The target is the RQC P-site tRNA stabilizing factor from Helicobacter.

Target sequence: MRVDKFINTANIVKKRSLAQDMCESGVVFVNGSVVKSSRNVKIGDVIELKYLNGTKRYRVLEIPILKSIPKSQSQRYAIEI

Starting nanobody, numbered sequentially along the chain: QVQLQESGGGLVQPGGSLRLSCAASGYPISDAYMNWVRQAPGEGREWVSGIYPSNGATYYADSVKGRFTIARDNVKNTLYLLMDSLKSDDTAVYYCARIDVDYESGTLRKYWGQGTQVTVSS

Predicted complex (target, then binder):
């Protein structure tokens, strides 16, 4: 699954367009490397988001099959570390 | 008010070098995530390099790693891109950018300069 889709589907970033714009702006890292929005993520990957006030880090736990995930299930797919 | 002005672009032969400059005003560049972004003719904007404010860590797109160096001079409040081993694929307008992503509001704000043209041609 593309990283821009994953962070949106897992409710890390509310809008898909923001997730894409973050990737194109060099604020999304996977396993310590900046990535384009098309990068596929896998279980065990560490995603970093470079926010103004600090970096948020998430471990990928599961890849969603569904197009949308209830917010109550977000922790099944990614957990903040 | 944030203002960014790029300079140092030009025509260069393959294998050549250039140094781009970006004079910033309205804020200390050490307080912001400062970036270089380029746009080739007929293409979208491509992120090139960034320097993070807190620790000064530098980041590069795979297409420029080992050839380009981002740097900042906090006294002159100026961002640099040192470009070596230039290729025709590097031909683009290069923009200096401040990129703010706010976690609480979920917003992304970008501040751009006017751009400077880099042309790599024999």
């Amino acid at each position: 699954m593309r990283v821009d889709k994953f962070i949106n589907t897992a409710n890390i970033v509310k809008k898909r367009s923001l997730a894409q714009d973050m990737c194109e702006s060099g604020v999304v890292f996977v396993n310590g490397s900046v990535v384009k929005s098309s990068r596929n993520v896998k279980i065990g990957d560490v995603i970093e988001l470079k926010y103004l006030n600090g970096t948020k880090r998430y471990r990928v736990l599961e890849i969603p099959i569904l197009k949308s995930i209830p917010k109550s299930q977000s922790q099944r797919y990614a957990i903040e570390i | 008010q944030v203002q960014l002005q790029e300079s140092g672009g030009g025509l260069v032969q393959p294998g050549g070098s250039l140094r781009l400059s970006c004079a910033a005003s309205g804020y200390p560049i050490s307080d912001a995530y400062m970036n270089w972004v380029r746009q080739a003719p007929g293409e979208g904007r491509e992120w090139v390099s960034g320097i993070y404010p807190s620790n000064g860590a530098t980041y590069y797109a795979d297409s420029v790693k080992g050839r380009f160096t981002i740097a900042r001079d906090n006294v002159k409040n100026t961002l640099y891109l040192l470009m070596d081993s230039l290729k025709s694929d590097d031909t683009a307008v290069y923009y200096c950018a401040r990129i703010d992503v706010d976690y609480e509001s979920g917003t992304l704000r970008k501040y751009w300069g006017q751009g400077t043209q880099v042309t790599v041609s024999s």

All structures and binding effects here come from computation, not measurement.

## Mutant 1

What does Asp100→Trp do in the nanobody's CDR3?

It is expected to hurt, so the starting design remains the template. Asp100 only grazes target Leu52, while tryptophan lies against target Tyr51 and Leu52. Binder Tyr33 and Ile99 gain contacts, but Val101 loses target Val27, Leu108 loses target Leu18, and Lys110 loses its hydrogen bond to target Ser25. Accommodating the large ring may displace the loop.

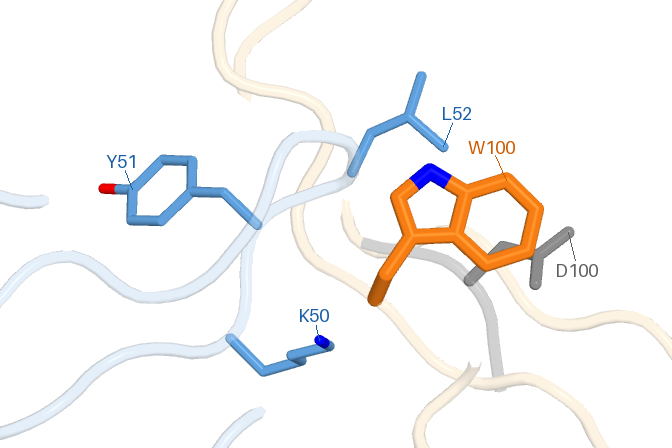
Asp100→Trp, with the old side chain gray, the new one orange, and target Lys50, Tyr51 and Leu52 blue. The close-ups each come from a single predicted structure, whose polar contacts are dashed; the description keeps to bonds found in a majority of the models.

## Mutant 2

How do Ile99→Gly and Asp100→Gly fare together?

Computed binding goes down sharply. In the template, Ile99 rests on target Ser25 and Asp100 brushes target Leu52. The mutant cannot be placed reliably on the target, perhaps because adjacent glycines remove packing and make CDR3 too flexible.

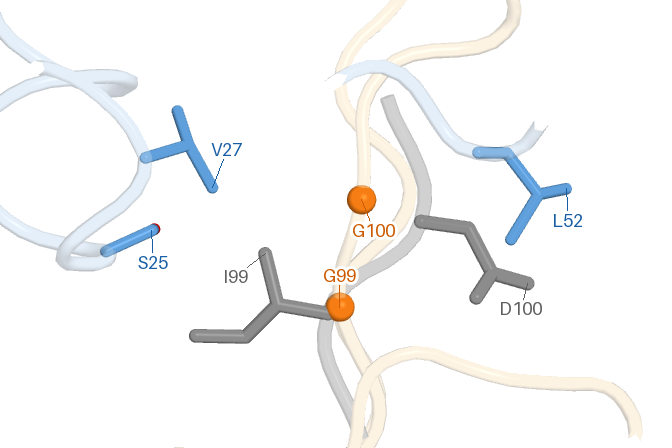
Ile99→Gly and Asp100→Gly with target Ser25, Val27 and Leu52.

## Mutant 3

What follows from combining Tyr52→Trp and Tyr59→Glu in CDR2 with Asp100→Met?

Predicted binding is much weaker. Both tyrosines originally touch target Lys50, with Tyr52 also hydrogen-bonding to the target's Tyr51 backbone and Tyr59 meeting target Phe29. Losing that aromatic pairing may matter, but the mutant has no dependable bound structure, and no substitution can be singled out.

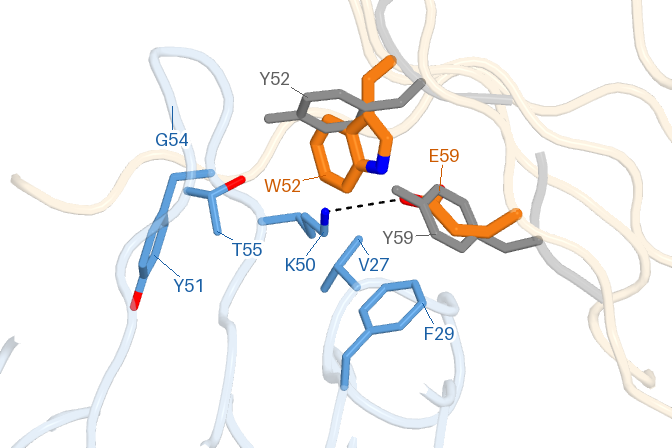
Tyr52→Trp and Tyr59→Glu with target Phe29, Lys50 and Tyr51.

## Mutant 4

What is the effect of Gly106→Gln in CDR3?

The predicted effect is positive, and this mutant becomes the template. Glycine hardly reaches target Leu18, whereas glutamine lies along target Lys14 and Leu18 and hydrogen-bonds to the Lys14 backbone. Its length and polar tip appear to extend the interface.

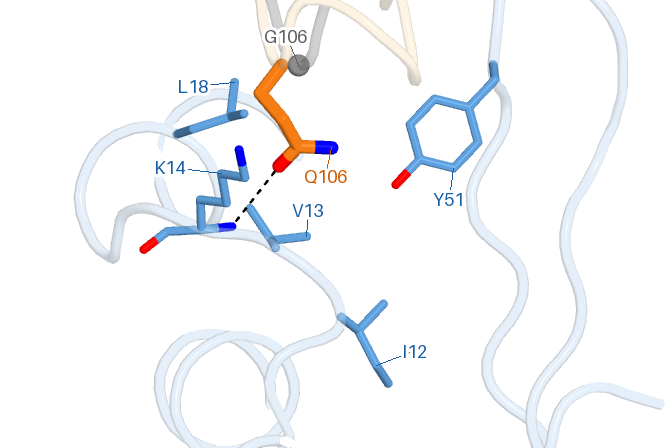
Gly106→Gln with target Lys14 and Leu18.

## Mutant 5

How does the template respond to Tyr52→Phe?

Computed binding is essentially unchanged, and the template keeps tyrosine. Tyr52 now hydrogen-bonds to the backbone of target Tyr51, Gly54 and Thr55. Phenylalanine gives up those bonds but preserves the packing against target Lys50 and Gly54, suggesting that the hydroxyl brings little net benefit.

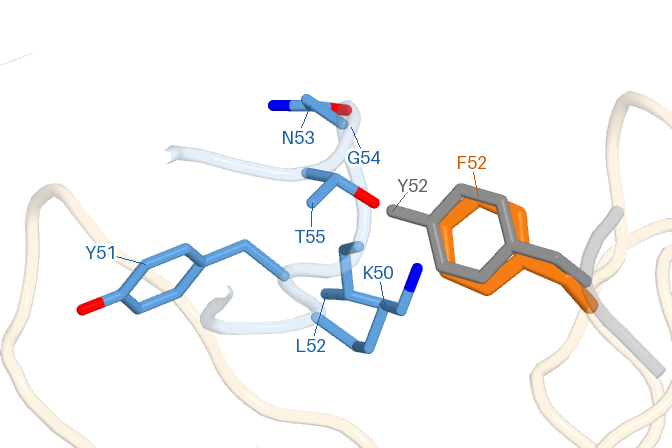
Tyr52→Phe with target Lys50, Tyr51, Gly54 and Thr55.

## Mutant 6

What happens when Tyr52→Trp accompanies Tyr59→Arg?

Predicted binding stays about level, so neither is kept. Trp52 retains target Lys50 and reaches Phe29, but loses the Gly54 contact and the backbone hydrogen bonds. Arg59 still touches target Phe29 and bonds to the target's Gly32 backbone, yet it replaces a hydrogen bond to target Lys50 with a nearby like charge. The gains and losses may cancel.

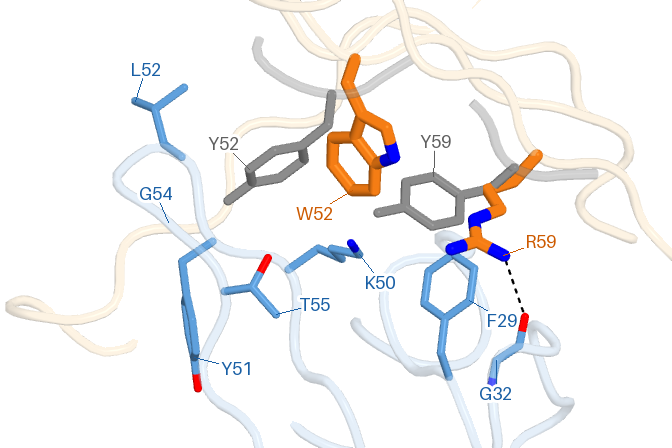
Tyr52→Trp and Tyr59→Arg with target Phe29, Gly32 and Lys50.

## Mutant 7

What do Asp102→Ser and Leu108→Ile do in CDR3?

Computed binding goes up, and both enter the template. Binder residue 102 only skims target Tyr51 in either form. Leu108 contacts Asp21 and Met22 on the target helix, while Ile108 contacts Leu18 and Asp21, and binder Asp100 now settles against target Leu52. Isoleucine may fit the helix better, or removing a charge may help; the pair does not separate these possibilities.

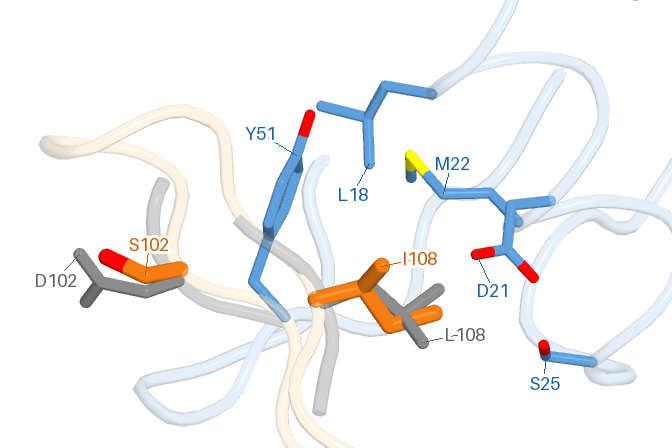
Leu108→Ile and Asp102→Ser with target Leu18, Asp21, Met22 and Tyr51.

## Mutant 8

How does Val101→Phe with Ile108→Asn compare?

The predicted effect is negative. Val101 sits among target Met22, Val27 and Tyr51 and shares a backbone hydrogen bond with target Leu52. Phenylalanine keeps all this and adds target Leu18, Asp21 and Ser25. Asn108 still touches target Leu18 but exchanges packing on Asp21 for a hydrogen bond. Despite the extra contacts, the ring may crowd the site, or isoleucine's nonpolar surface may be missed.

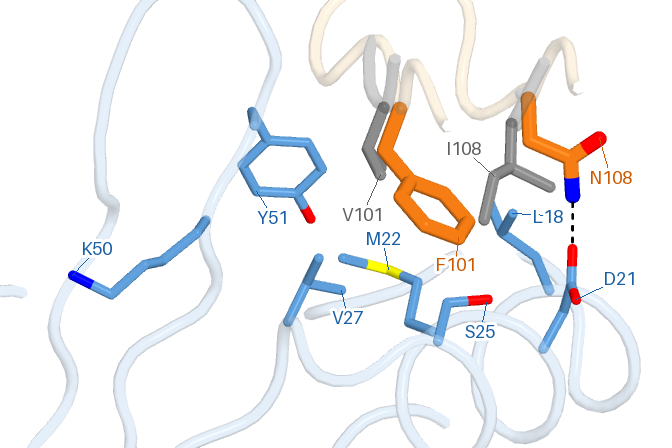
Val101→Phe and Ile108→Asn with target Leu18, Asp21, Met22 and Tyr51.

## Mutant 9

What comes of Tyr52→Arg, Ile99→Leu and Ser102→Arg?

This combination is expected to hurt. Arg52 bonds to the backbone of target Lys50 and Tyr51 but loses tyrosine's contacts with target Gly54 and Thr55. Leu99 still meets target Ser25, Arg102 makes only glancing contact, and binder Asp100 stops packing against target Leu52. Either set of losses could contribute.

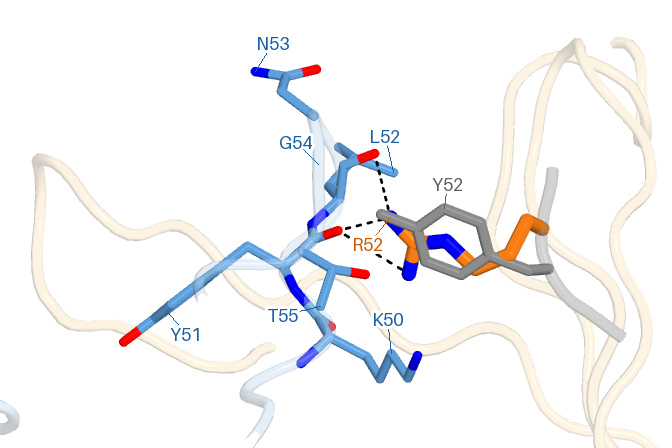
Tyr52→Arg with target Lys50, Tyr51, Gly54 and Thr55.

## Mutant 10

What if Gln106→Leu is paired with Ile108→His?

The predicted effect is strongly negative. In the template, these positions cover target Lys14, Leu18 and Asp21, but no trustworthy arrangement emerges for the mutant. Leucine's side chain cannot hydrogen-bond to the target's Lys14 backbone, and histidine may suit the helix less well than isoleucine. Both explanations remain tentative.

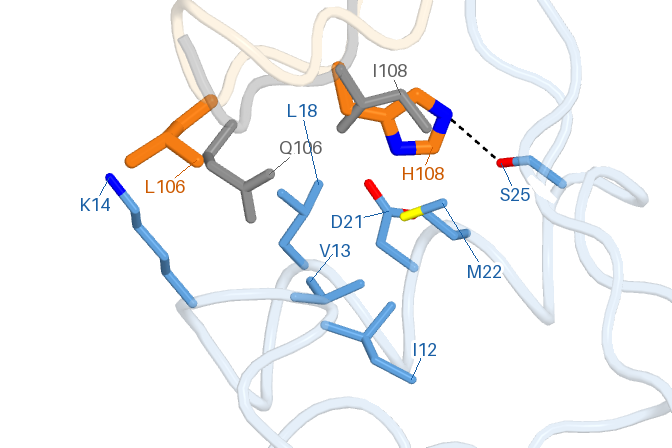
Gln106→Leu and Ile108→His with target Lys14, Leu18 and Asp21.

## Mutant 11

What does Ile99→Leu do on its own?

Predicted binding is weaker. Both isomers touch target Ser25, but with leucine the neighboring binder Asp100 loses its packing against target Leu52, as in mutant 9. Isoleucine branches closer to the backbone, which may help hold this stretch of CDR3 in position.

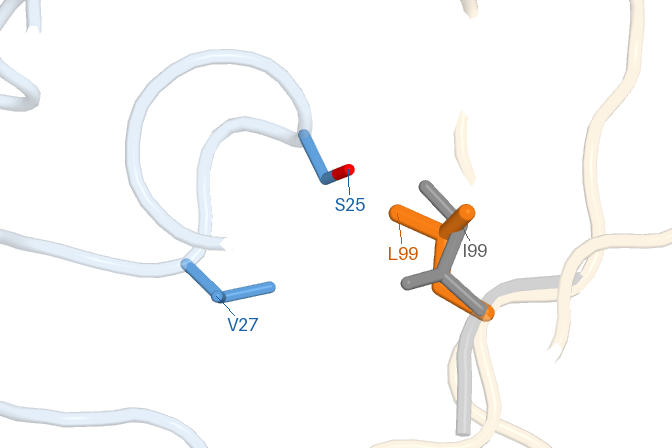
Ile99→Leu with target Ser25 and Val27.

## Mutant 12

How do Tyr52→Phe, Thr58→Ala and Thr107→Ser act together?

They are expected to help, and all three join the template. Phe52 gives up tyrosine's hydrogen bonds and its target Gly54 contact to lie against target Val27, Phe29 and Lys50. Binder Tyr33 and Trp47 gain hydrogen bonds to the target's Ser25 backbone, while binder Tyr59 lets go of target Lys50.

Before and after, residue 58 has no stable target contact and residue 107 only grazes target Leu18. Since Tyr52→Phe alone is neutral in an earlier template, the gain may reflect a repositioning that depends on other substitutions.

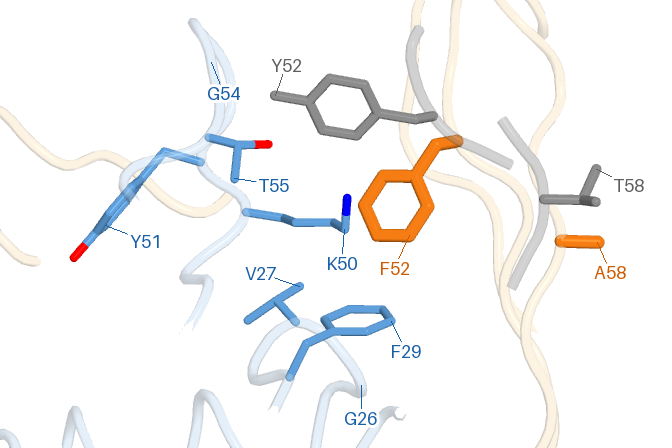
Tyr52→Phe and Thr58→Ala with target Val27, Phe29 and Lys50.

## Mutant 13

What results from Val101→Asp, Tyr103→Leu and Ile108→Asn?

Computed binding goes down steeply. In the template, Val101 occupies a largely nonpolar patch, Tyr103 leans on target Tyr51 and Lys56, and Ile108 meets the target helix. The mutant's placement is too uncertain to assign contacts. Burying aspartate's charge is a plausible cost, though the other substitutions could also disrupt packing.

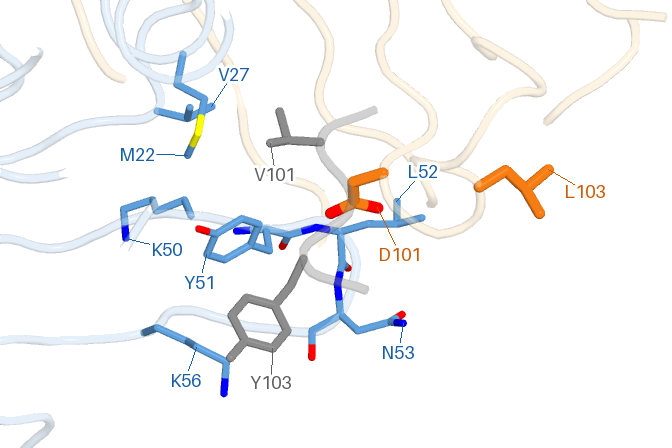
Val101→Asp and Tyr103→Leu, overlaid on the template's pose, with target Met22, Val27, Tyr51 and Lys56.

## Mutant 14

How does a mutant with Ile99→Leu, Tyr103→Trp and Gln106→Asp fare?

Its predicted binding is weaker, which the contacts do not explain. Leu99 keeps target Ser25, Trp103 keeps target Tyr51 and Lys56, and Asp106 keeps the interactions with target Lys14 while adding Leu18. Ile99→Leu is unfavorable alone and may be responsible here, so the other two cannot be judged.

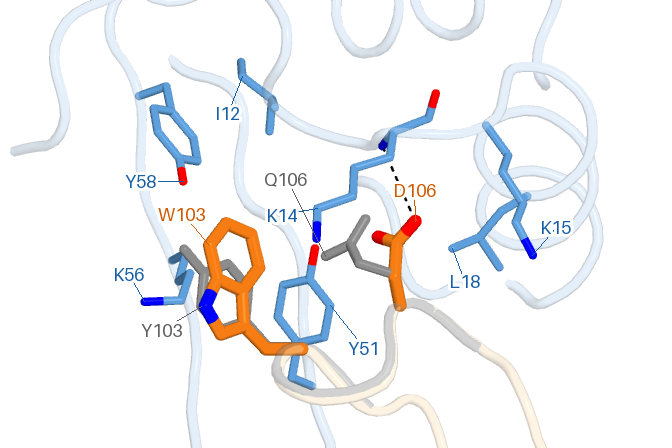
Gln106→Asp and Tyr103→Trp with target Lys14, Leu18, Tyr51 and Lys56.

## Mutant 15

What about Val101→Met with Tyr103→Phe?

Computed binding goes down. Met101 retains target Met22, Tyr51 and the backbone bond to Leu52, but trades Val27 for Leu18. Phe103 touches the same residues as tyrosine, while binder Phe52 loses target Phe29. The longer methionine may shift the fit, although a role for the missing hydroxyl is not excluded.

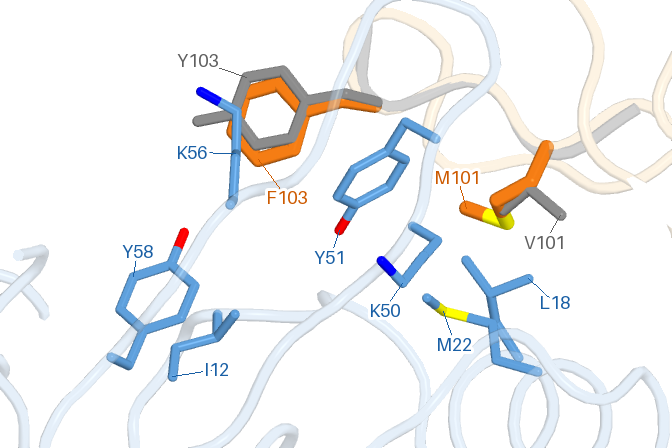
Val101→Met and Tyr103→Phe with target Leu18, Met22, Tyr51 and Lys56.

## Mutant 16

What do Glu104→Tyr and Lys110→Asn do?

They are expected to hurt substantially. Binder residue 104 scarcely reaches target Asn53 either way. Lys110, however, forms a salt bridge with target Asp21 and a hydrogen bond with target Ser25, and the shorter, neutral asparagine loses both. Binder Tyr33 also loses its bond to the Ser25 backbone. Removing the lysine is the likelier cause, though it is not tested alone.

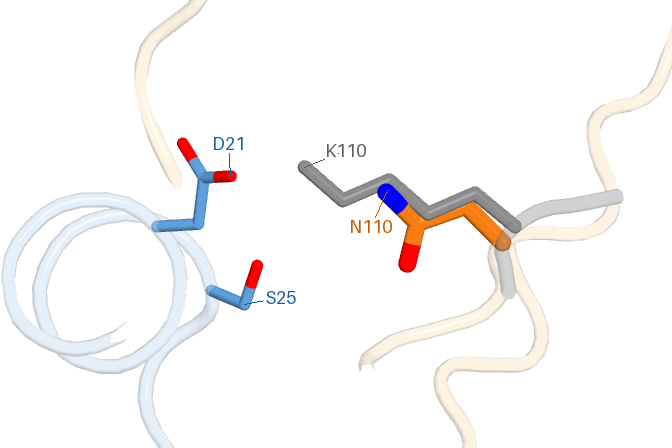
Lys110→Asn with target Asp21 and Ser25.

## The resulting design

The best design is mutant 12, whose predicted binding is much stronger than the starting nanobody's. It carries Tyr52→Phe, Thr58→Ala, Asp102→Ser, Gly106→Gln, Thr107→Ser and Leu108→Ile.

Final sequence: QVQLQESGGGLVQPGGSLRLSCAASGYPISDAYMNWVRQAPGEGREWVSGIFPSNGAAYYADSVKGRFTIARDNVKNTLYLLMDSLKSDDTAVYYCARIDVSYESQSIRKYWGQGTQVTVSS

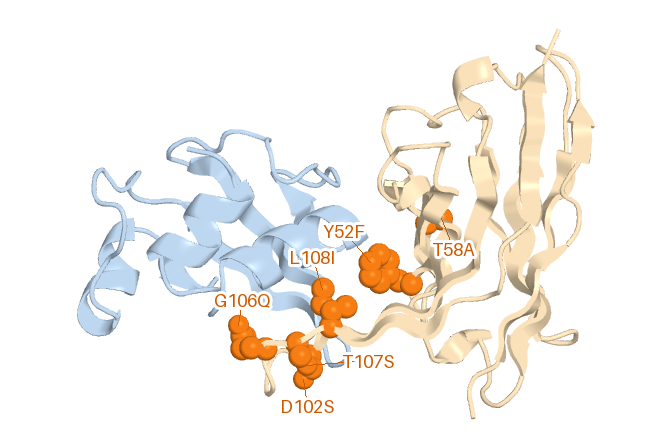
The final complex, with the target pale blue, the binder pale orange, and side chains that differ from the start as orange spheres.

## What this target wants

In CDR3, the predictions favor branched nonpolar side chains: Ile99 against target Ser25, Ile108 against target Leu18 and Asp21, and Val101 among target Met22, Val27 and Tyr51, with its backbone bonded to Leu52. They also favor long polar side chains, with Gln106 reaching the target's Lys14 backbone and positively charged Lys110 pairing with target Asp21. Of the retained substitutions, only Gly106→Gln shows a predicted benefit in isolation.

Aromatic rings carry most of the remaining modelled interface. Binder Tyr33 in CDR1 and framework Trp47 engage target Ser25 and Gly26, Phe52 and Tyr59 meet target Phe29, and Tyr103 covers target Tyr51 and Lys56. The ring at binder position 52 appears not to need a hydroxyl.

The predictions argue directly against leucine at binder position 99 and tryptophan at 100. On the less certain evidence of combined substitutions, they also discourage paired glycines at 99 and 100, larger or charged residues at 101, polar residues at 108, and removal of the positive charge at 110.